# Designing a minibinder against a PAS domain-containing protein

The starting design is a 68-residue minibinder that lays a small β-sheet and its connecting loops against the target, a PAS domain-containing protein from Alphaproteobacteria. All structures and outcomes here are computed predictions, and real binding may differ.

Target sequence: MSLKRSFRAELELSQSVIDSLPEAVAVFSPAGRLVVSNNAYAALWGSDPSTMLGEMFLSEASRDWQDQCTPSPVWDDLRDFATRRHDRAEWTVDLTLLDGRGLRCRVTPLAGGATLCAFSVQGAALPADDAAQAVRAH

Starting binder sequence: MEKKTYTAAELNRLVSEIAKNDPSGNYGPFKKDGKIYQVFKLPFSKKIVIYESEDLRNWREIAVIEEQ

Co-folded model of the target and the binder:
Amino acid sequence: MSLKRSFRAELELSQSVIDSLPEAVAVFSPAGRLVVSNNAYAALWGSDPSTMLGEMFLSEASRDWQDQCTPSPVWDDLRDFATRRHDRAEWTVDLTLLDGRGLRCRVTPLAGGATLCAFSVQGAALPADDAAQAVRAH
Amino acid sequence: MEKKTYTAAELNRLVSEIAKNDPSGNYGPFKKDGKIYQVFKLPFSKKIVIYESEDLRNWREIAVIEEQ
Repeated sequence: MSLKRSFRAELELSQSVIDSLPEAVAVFSPAGRLVVSNNAYAALWGSDPSTMLGEMFLSEASRDWQDQCTPSPVWDDLRDFATRRHDRAEWTVDLTLLDGRGLRCRVTPLAGGATLCAFSVQGAALPADDAAQAVRAH
Repeated sequence: MEKKTYTAAELNRLVSEIAKNDPSGNYGPFKKDGKIYQVFKLPFSKKIVIYESEDLRNWREIAVIEEQ
């Protein structure tokens, strides 16, 4: 039946496209459940949702992300944003991974109240010594 | 976060220095009077948050300023 094959092929192509991207992607339902992720996400965070026995929620996932970054107040904003029902606009913030790499986090509201979290690893962020050097540059 | 650390005038100077040096957002870390500071501009909540450290590893939140 060509309709079933066409639908299946479209789903496989869509996931294949997402998996080809270097940006780490996670999409959460309005209830906060992880419903989409890609290979770059698993590579970045070391957590593979396909191997989980239960559901992953944004509250749990974002705490795992937070634990892998230098301290930042952004995480409460992210969790609050994901529960906001109105007046949600896309925003971007720069973070630093514990290994020193820069990380750009883009948070995008999707139709129906879903939330897209996208992470781009920037070029090598300066090591801890370079953070001290950046202090001097100012 | 007791005011013992910073007066309102001191915080305003820090924020003014951040806006001058990095108008696009987050600023720091930078050193002042033997301590290290980092300032975060939060685009969703419209807050400015200031962190303080002595070692670049342990940070404490010393101020939250709402934009507006």

On the binder's second and third strands, F40, L42, V49 and Y51 gather around target P73, which sits in a helix. Binder W59 lies against target P71 nearby. The loop between these strands extends the interface: binder P43 meets target W91, binder F44 rests among target D77, D80, F81, R84 and W91, and binder S45 hydrogen bonds to target D77.

Each candidate is made from the best design so far and compared with it. All mutations are in the binder.

## 1. P43I/V49I

P43I/V49I gives a large predicted loss. The original proline meets target W91 and the valine meets target P73, but with isoleucine at both positions the binder cannot be placed reliably. Losing proline may loosen the loop, and the larger side chain at 49 may crowd the target helix. The two effects cannot be separated here.

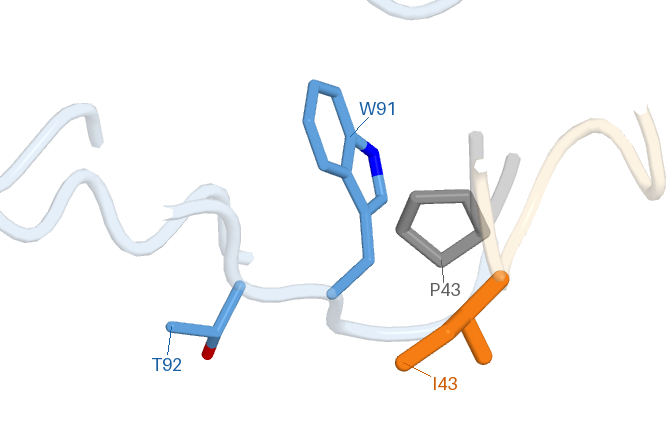
P43I near target W91 and T92, with the variant laid onto the earlier pose; close-ups show the old side chain in gray, the new one in orange and target residues in blue. These views use one predicted model apiece and draw its polar contacts as dashes; the text follows the consensus of the predictions, so the two can differ.

## 2. N21R

N21R leaves the prediction about the same and is not kept. The asparagine, in the binder's first helix, has no consistent contact, and the longer arginine only grazes target H138.

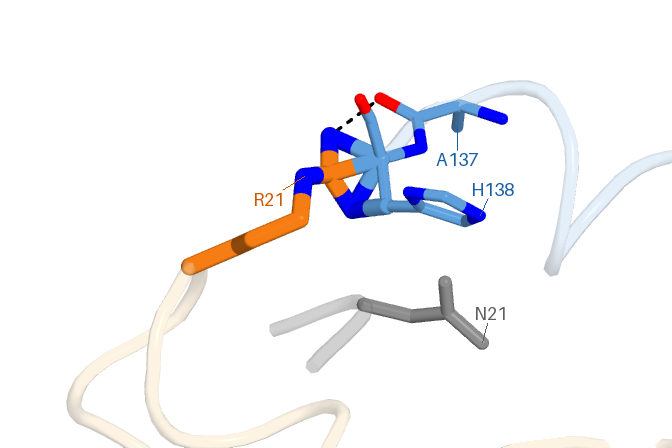
N21R near target A137 and H138, with the old binder laid onto the new pose.

## 3. F40Y

With F40Y comes a predicted loss. The phenylalanine lies against target S72 and P73, and adding a hydroxyl leaves the binding arrangement uncertain. In this version of the interface, the polar group may lack a well-placed partner.

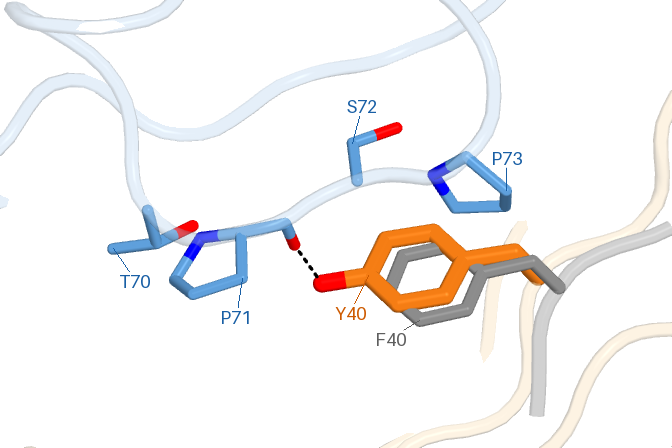
F40Y beside target T70, P71, S72 and P73.

## 4. Y27F/P43A

Y27F/P43A results in a predicted loss, with no dependable placement of the binder. Binder Y27, on the first strand, has no lasting contact to give up, whereas binder P43 touches target W91. That makes the more flexible alanine the likelier cause, though this pair alone cannot show it.

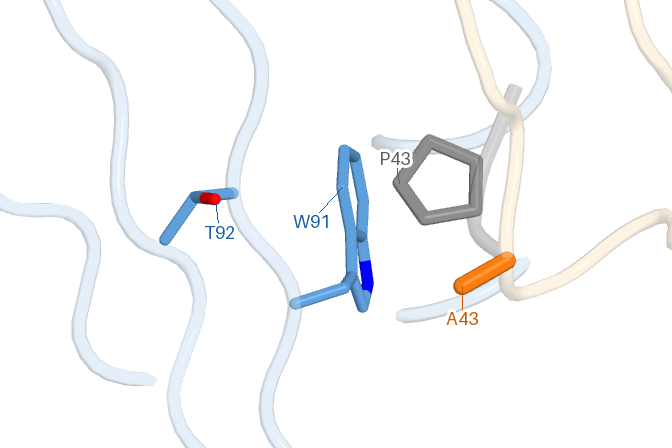
P43A with target W91 and T92.

## 5. L42I

L42I produces a large predicted loss. Leucine fits against target P73, V74 and D77, while its isomer yields no convincing complex. The two are similar in size and hydrophobicity, so shape probably matters: isoleucine branches right next to the backbone and carries its bulk differently.

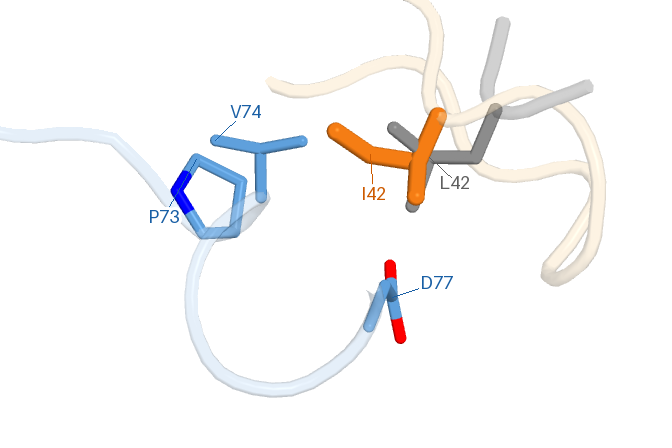
L42I facing target P73, V74 and D77.

## 6. I36L/L42A

For I36L/L42A, the predicted loss is large, and the binder's position becomes unclear. Both residues are on the second strand, but I36 only brushes target V135, while L42 sits against the target helix. A gap left by the small alanine is a plausible cause, although neither mutation is tested alone.

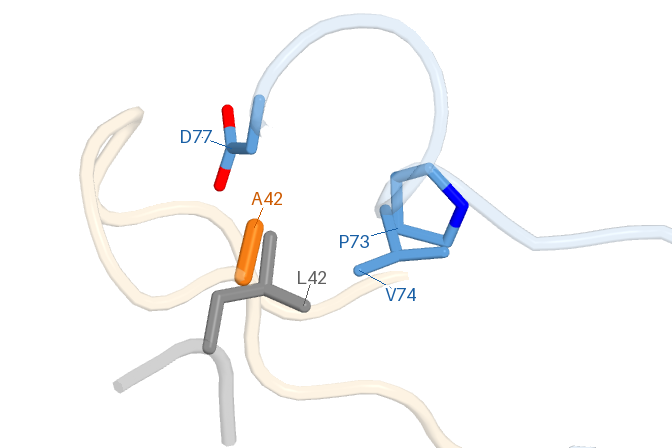
L42A facing target P73, V74 and D77.

## 7. Y27F

Y27F alone makes no appreciable predicted difference, so tyrosine stays. Neither ring holds a steady contact with the target. This points to P43A as the source of the loss in candidate 4, and suggests that proline helps shape its loop.

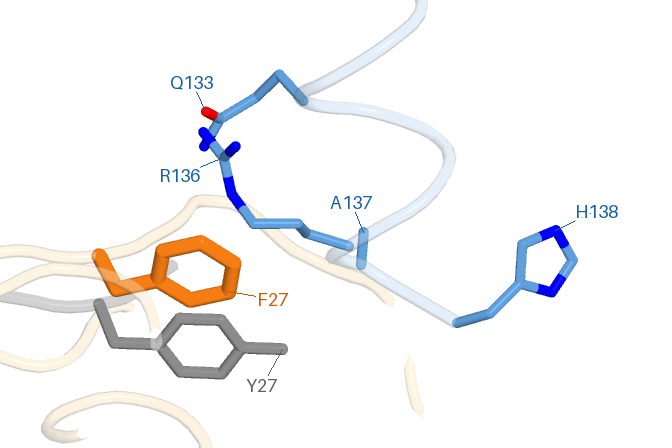
Y27F with target Q133, R136, A137 and H138.

## 8. F44D

F44D leads to a large predicted loss. The phenylalanine spans a broad patch that includes target F81 and W91, and without it no reliable complex emerges. Aspartate removes the aromatic surface and would bring a negative charge close to target D77 and D80, both likely to be costly.

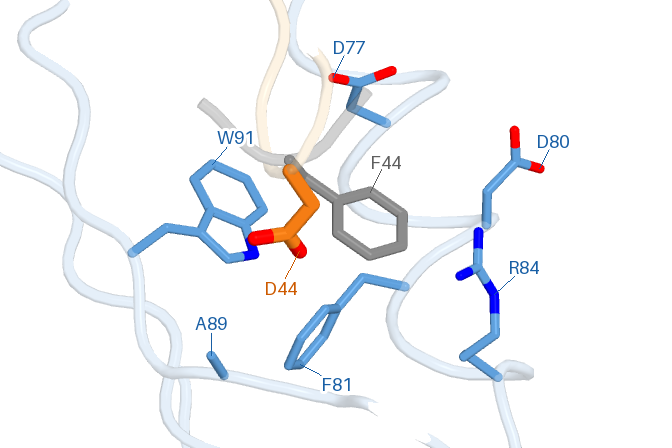
F44D among target D77, D80, F81, R84, A89 and W91, with the variant laid onto the earlier pose.

## 9. V49M

The outcome of V49M is a large predicted loss. The compact valine on the third strand touches target P73, whereas the methionine variant has no well-defined placement. A longer side chain may not fit here, and valine is also better suited to a β-strand.

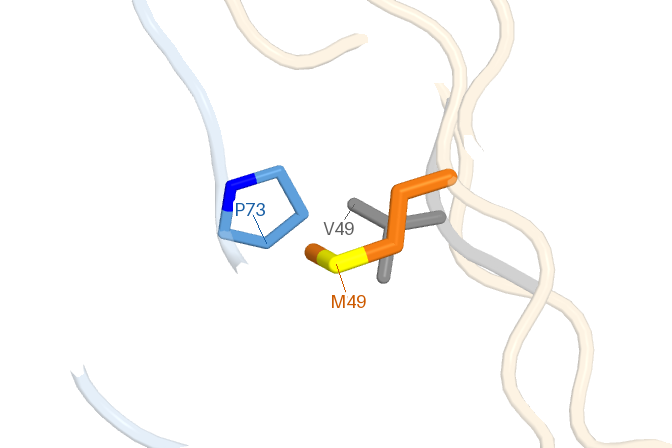
V49M next to target P73.

## 10. L42Y/F44Y

L42Y/F44Y brings a large predicted loss. The original residues cover the target helix and reach target W91, and the double tyrosine variant cannot be positioned with confidence. A bulky ring at 42 or an added hydroxyl at 44 could be responsible. The starting design remains the best design so far.

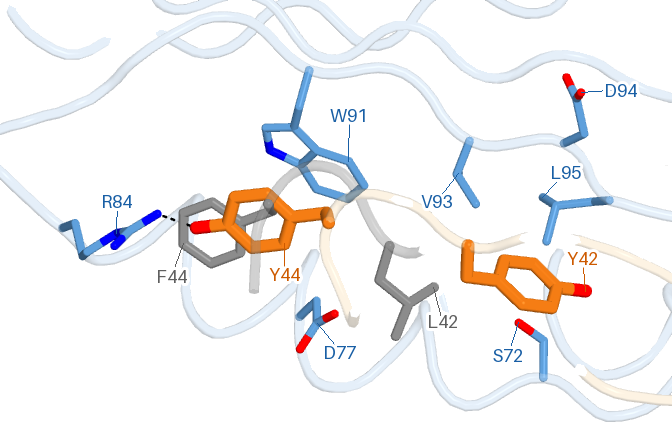
L42Y and F44Y with target S72, D77, R84, W91, V93, D94 and L95.

## 11. L42M/L56F

L42M/L56F gives a predicted gain, and both mutations are carried forward. Methionine keeps the leucine's contacts with target P73, V74 and D77 and also reaches target V93, perhaps because its unbranched chain can extend between helix and strand. At loop position 56, where leucine has no regular partner, phenylalanine meets target T70, T96, G100, L126 and A134.

The binder also shifts, bringing its P29 to target A125, its F40 to target V93 and its W59 to target T70. Both mutations add nonpolar contact, so neither can take sole credit.

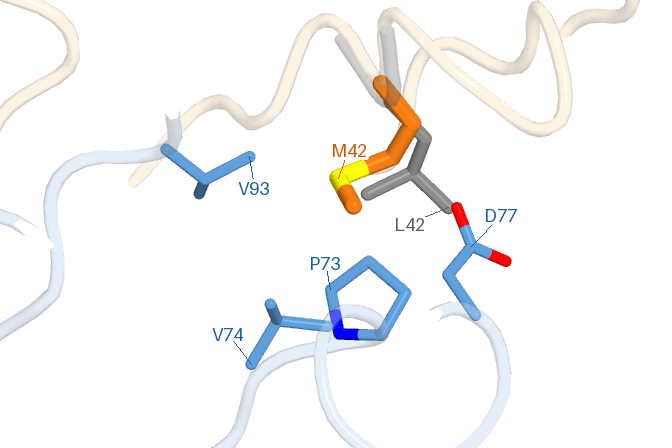
L42M with target P73, V74, D77 and V93.

## 12. N21R/P29M

N21R/P29M yields a predicted gain and becomes the best design so far. On the first strand, methionine retains the proline's contacts with target T96 and L126 but drops target A125. Binder F56 picks up target L98 and V135. The arginine makes no stable contact and is neutral in candidate 2, so P29M is the likelier contributor, though it is not isolated in this design.

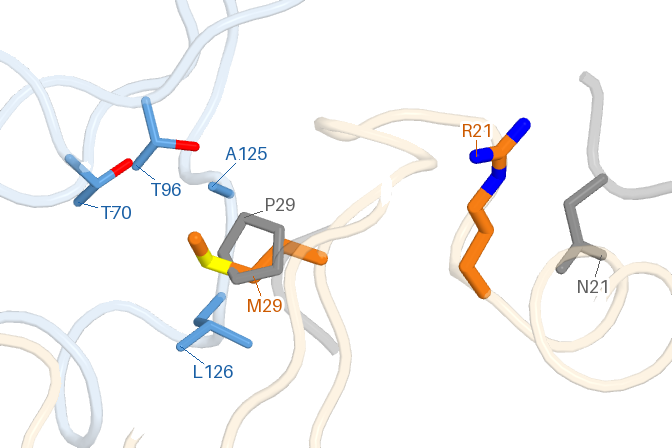
P29M and N21R, with target T70, T96, A125 and L126.

## 13. N26G/D55F

N26G/D55F shows a predicted loss. Both loop positions let go of the target: 26 loses a glancing contact with target D94, and 55 no longer rests against target H138. Glycine may also make its loop too mobile, and the new phenylalanine finds no steady partner for its ring.

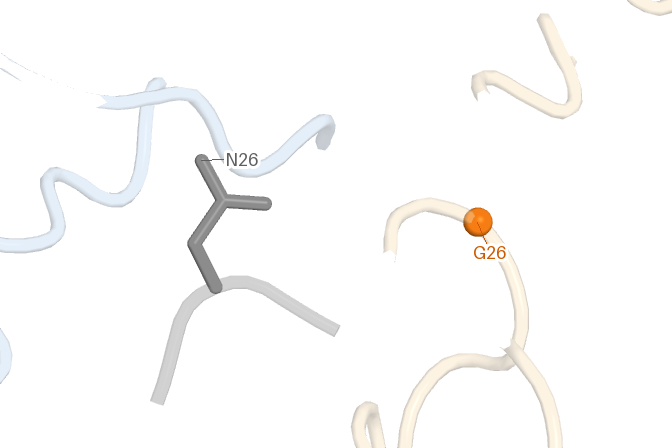
N26G, with the old binder laid onto the new pose and no target residue close enough to be drawn.

## 14. M42Y/F56I

From M42Y/F56I comes a large predicted loss. Tyrosine hydrogen bonds to target D77 and the backbone of target P73 and V74, but gives up target V93. Isoleucine only skims target T70 and L126, in place of the phenylalanine's broad contact.

Elsewhere, binder F40 leaves target V93, binder F44 leaves target D80, and binder S45 loses its backbone hydrogen bond to target D77. The new hydrogen bonds apparently cannot make up for the poorer fit.

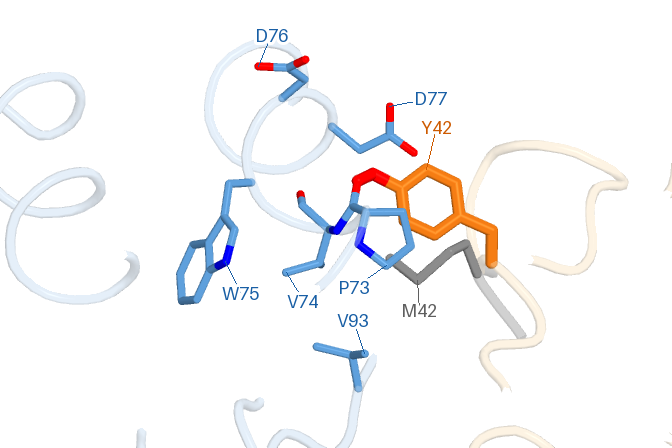
M42Y with target P73, V74, W75, D76, D77 and V93.

## 15. F30S/F40Y

F30S/F40Y is predicted to be roughly neutral and is not adopted. Position 30, on the first strand, just brushes target L126 with either side chain. Tyrosine at 40 stays against target P73 and V93, reaches target L95, and hydrogen bonds to target S72 and the backbone of target P71. Binder N26 also gains a hydrogen bond to the backbone of target T92.

The shifted interface may accommodate the hydroxyl better than in candidate 3, but the added contacts bring the pair no net benefit.

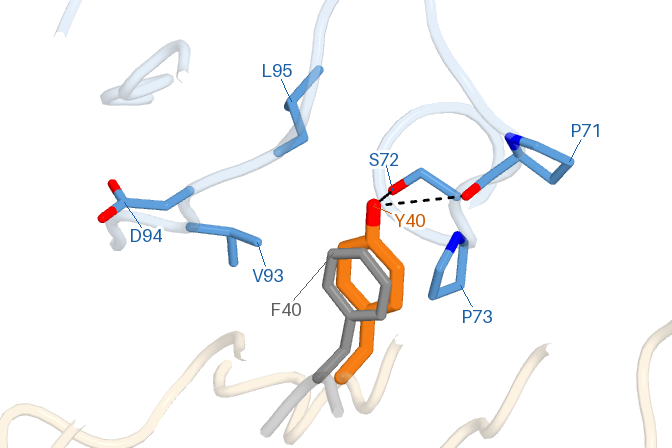
F40Y among target P71, S72, P73, V93, D94 and L95.

## 16. K31Q/R57E

K31Q/R57E causes a predicted loss. The first-strand lysine forms a salt bridge with target D130, while neutral glutamine makes only faint contact with target L126, Q133 and A134. In the loop, glutamate loses the arginine's contact with target H138. The binder shifts, and its F56 parts from target V135. Positive charge may help along this end of the target, though the two mutations are not separated.

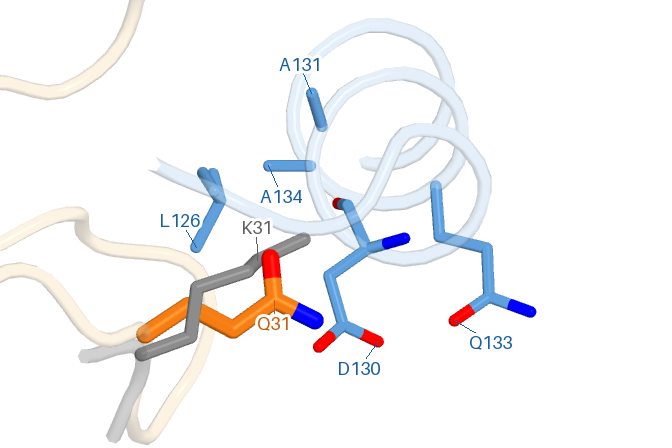
K31Q near target L126, D130, A131, Q133 and A134.

## 17. Y51H/W59R

With Y51H/W59R, the predicted loss is large. The original rings together cover the target from T70 to P73, and their replacements leave no trustworthy binding arrangement. Aromatic faces pair well with proline, a role that the smaller histidine and charged arginine probably fill less well.

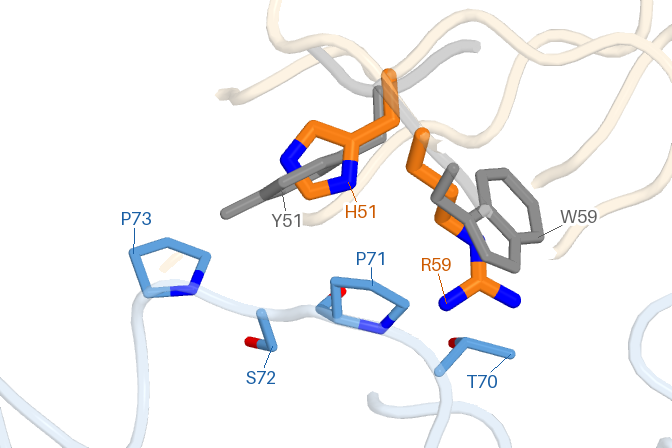
Y51H and W59R by target T70, P71, S72 and P73, with the variant laid onto the earlier pose.

## 18. D22S

D22S delivers a predicted gain and is kept. The loop aspartate has no consistent contact, whereas serine sits against target D94 and hydrogen bonds to it. Replacing a negative charge with a small hydrogen bond donor probably lets the loop approach this acidic residue. Binder N26 also gains a hydrogen bond to the backbone of target T92, and binder F40 reaches target L95.

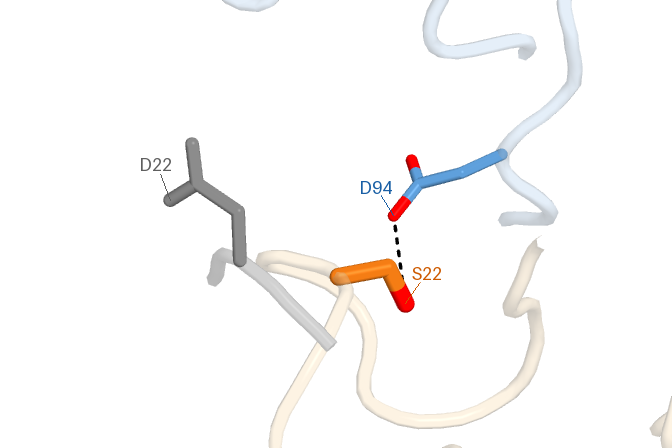
D22S beside target D94, with the old binder laid onto the new pose.

## 19. Q38M/S45P

Q38M/S45P gives a large predicted loss. The second-strand glutamine hydrogen bonds to target T70 and the backbone of target P71, while methionine merely rests against them. Proline replaces the serine's hydrogen bond to target D77 with a light touch.

Binder S22 loses its hydrogen bond to target D94, binder P43 leaves target V93, and binder F44 trades target D77 for target A89. A new salt bridge from binder K47 to target D77 does not appear to compensate. Either mutation could drive the loss.

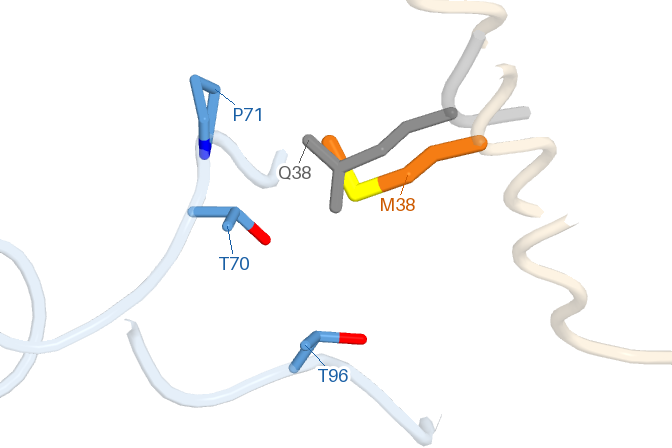
Q38M with target T70, P71 and T96.

## The final design

The best design overall is candidate 18, which carries N21R/D22S/P29M/L42M/L56F. It shows a large predicted gain over the start, and its interface is modelled with confidence.

Final binder sequence: MEKKTYTAAELNRLVSEIAKRSPSGNYGMFKKDGKIYQVFKMPFSKKIVIYESEDFRNWREIAVIEEQ

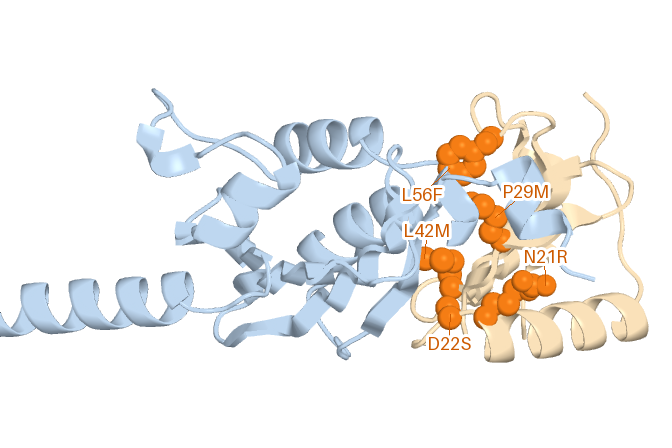
The whole final complex, with the target in pale blue, the binder in pale orange and side chains that differ from the start as orange spheres.

## What this target wants from a binder

The predictions favor a closely fitted nonpolar core around target P71, P73 and V93. On the binder, this means aromatic rings at 40, 51 and 59, a compact valine at 49, and leucine or methionine at 42, with methionine reaching target V93. Binder P43 and F44 cover the patch around target W91, while binder M29 and F56, each introduced alongside another mutation, extend the interface to target T96.

Around this core, the predictions favor neutral hydrogen bonding side chains: binder S22, S24 and N26 toward target D94, binder Y27 toward target T96, binder Q38 toward target T70 and P71, and binder S45 toward target D77.

They disfavor acidic residues at binder positions 22 and 44, which face target aspartates, as well as isoleucine at 42 and methionine at 49. Paired mutations also caution against alanine or tyrosine at 42, replacing the proline at 43, and removing the positive charges at 31 and 57. Extra hydrogen bonds are not expected to help if they come at the cost of the core's fit.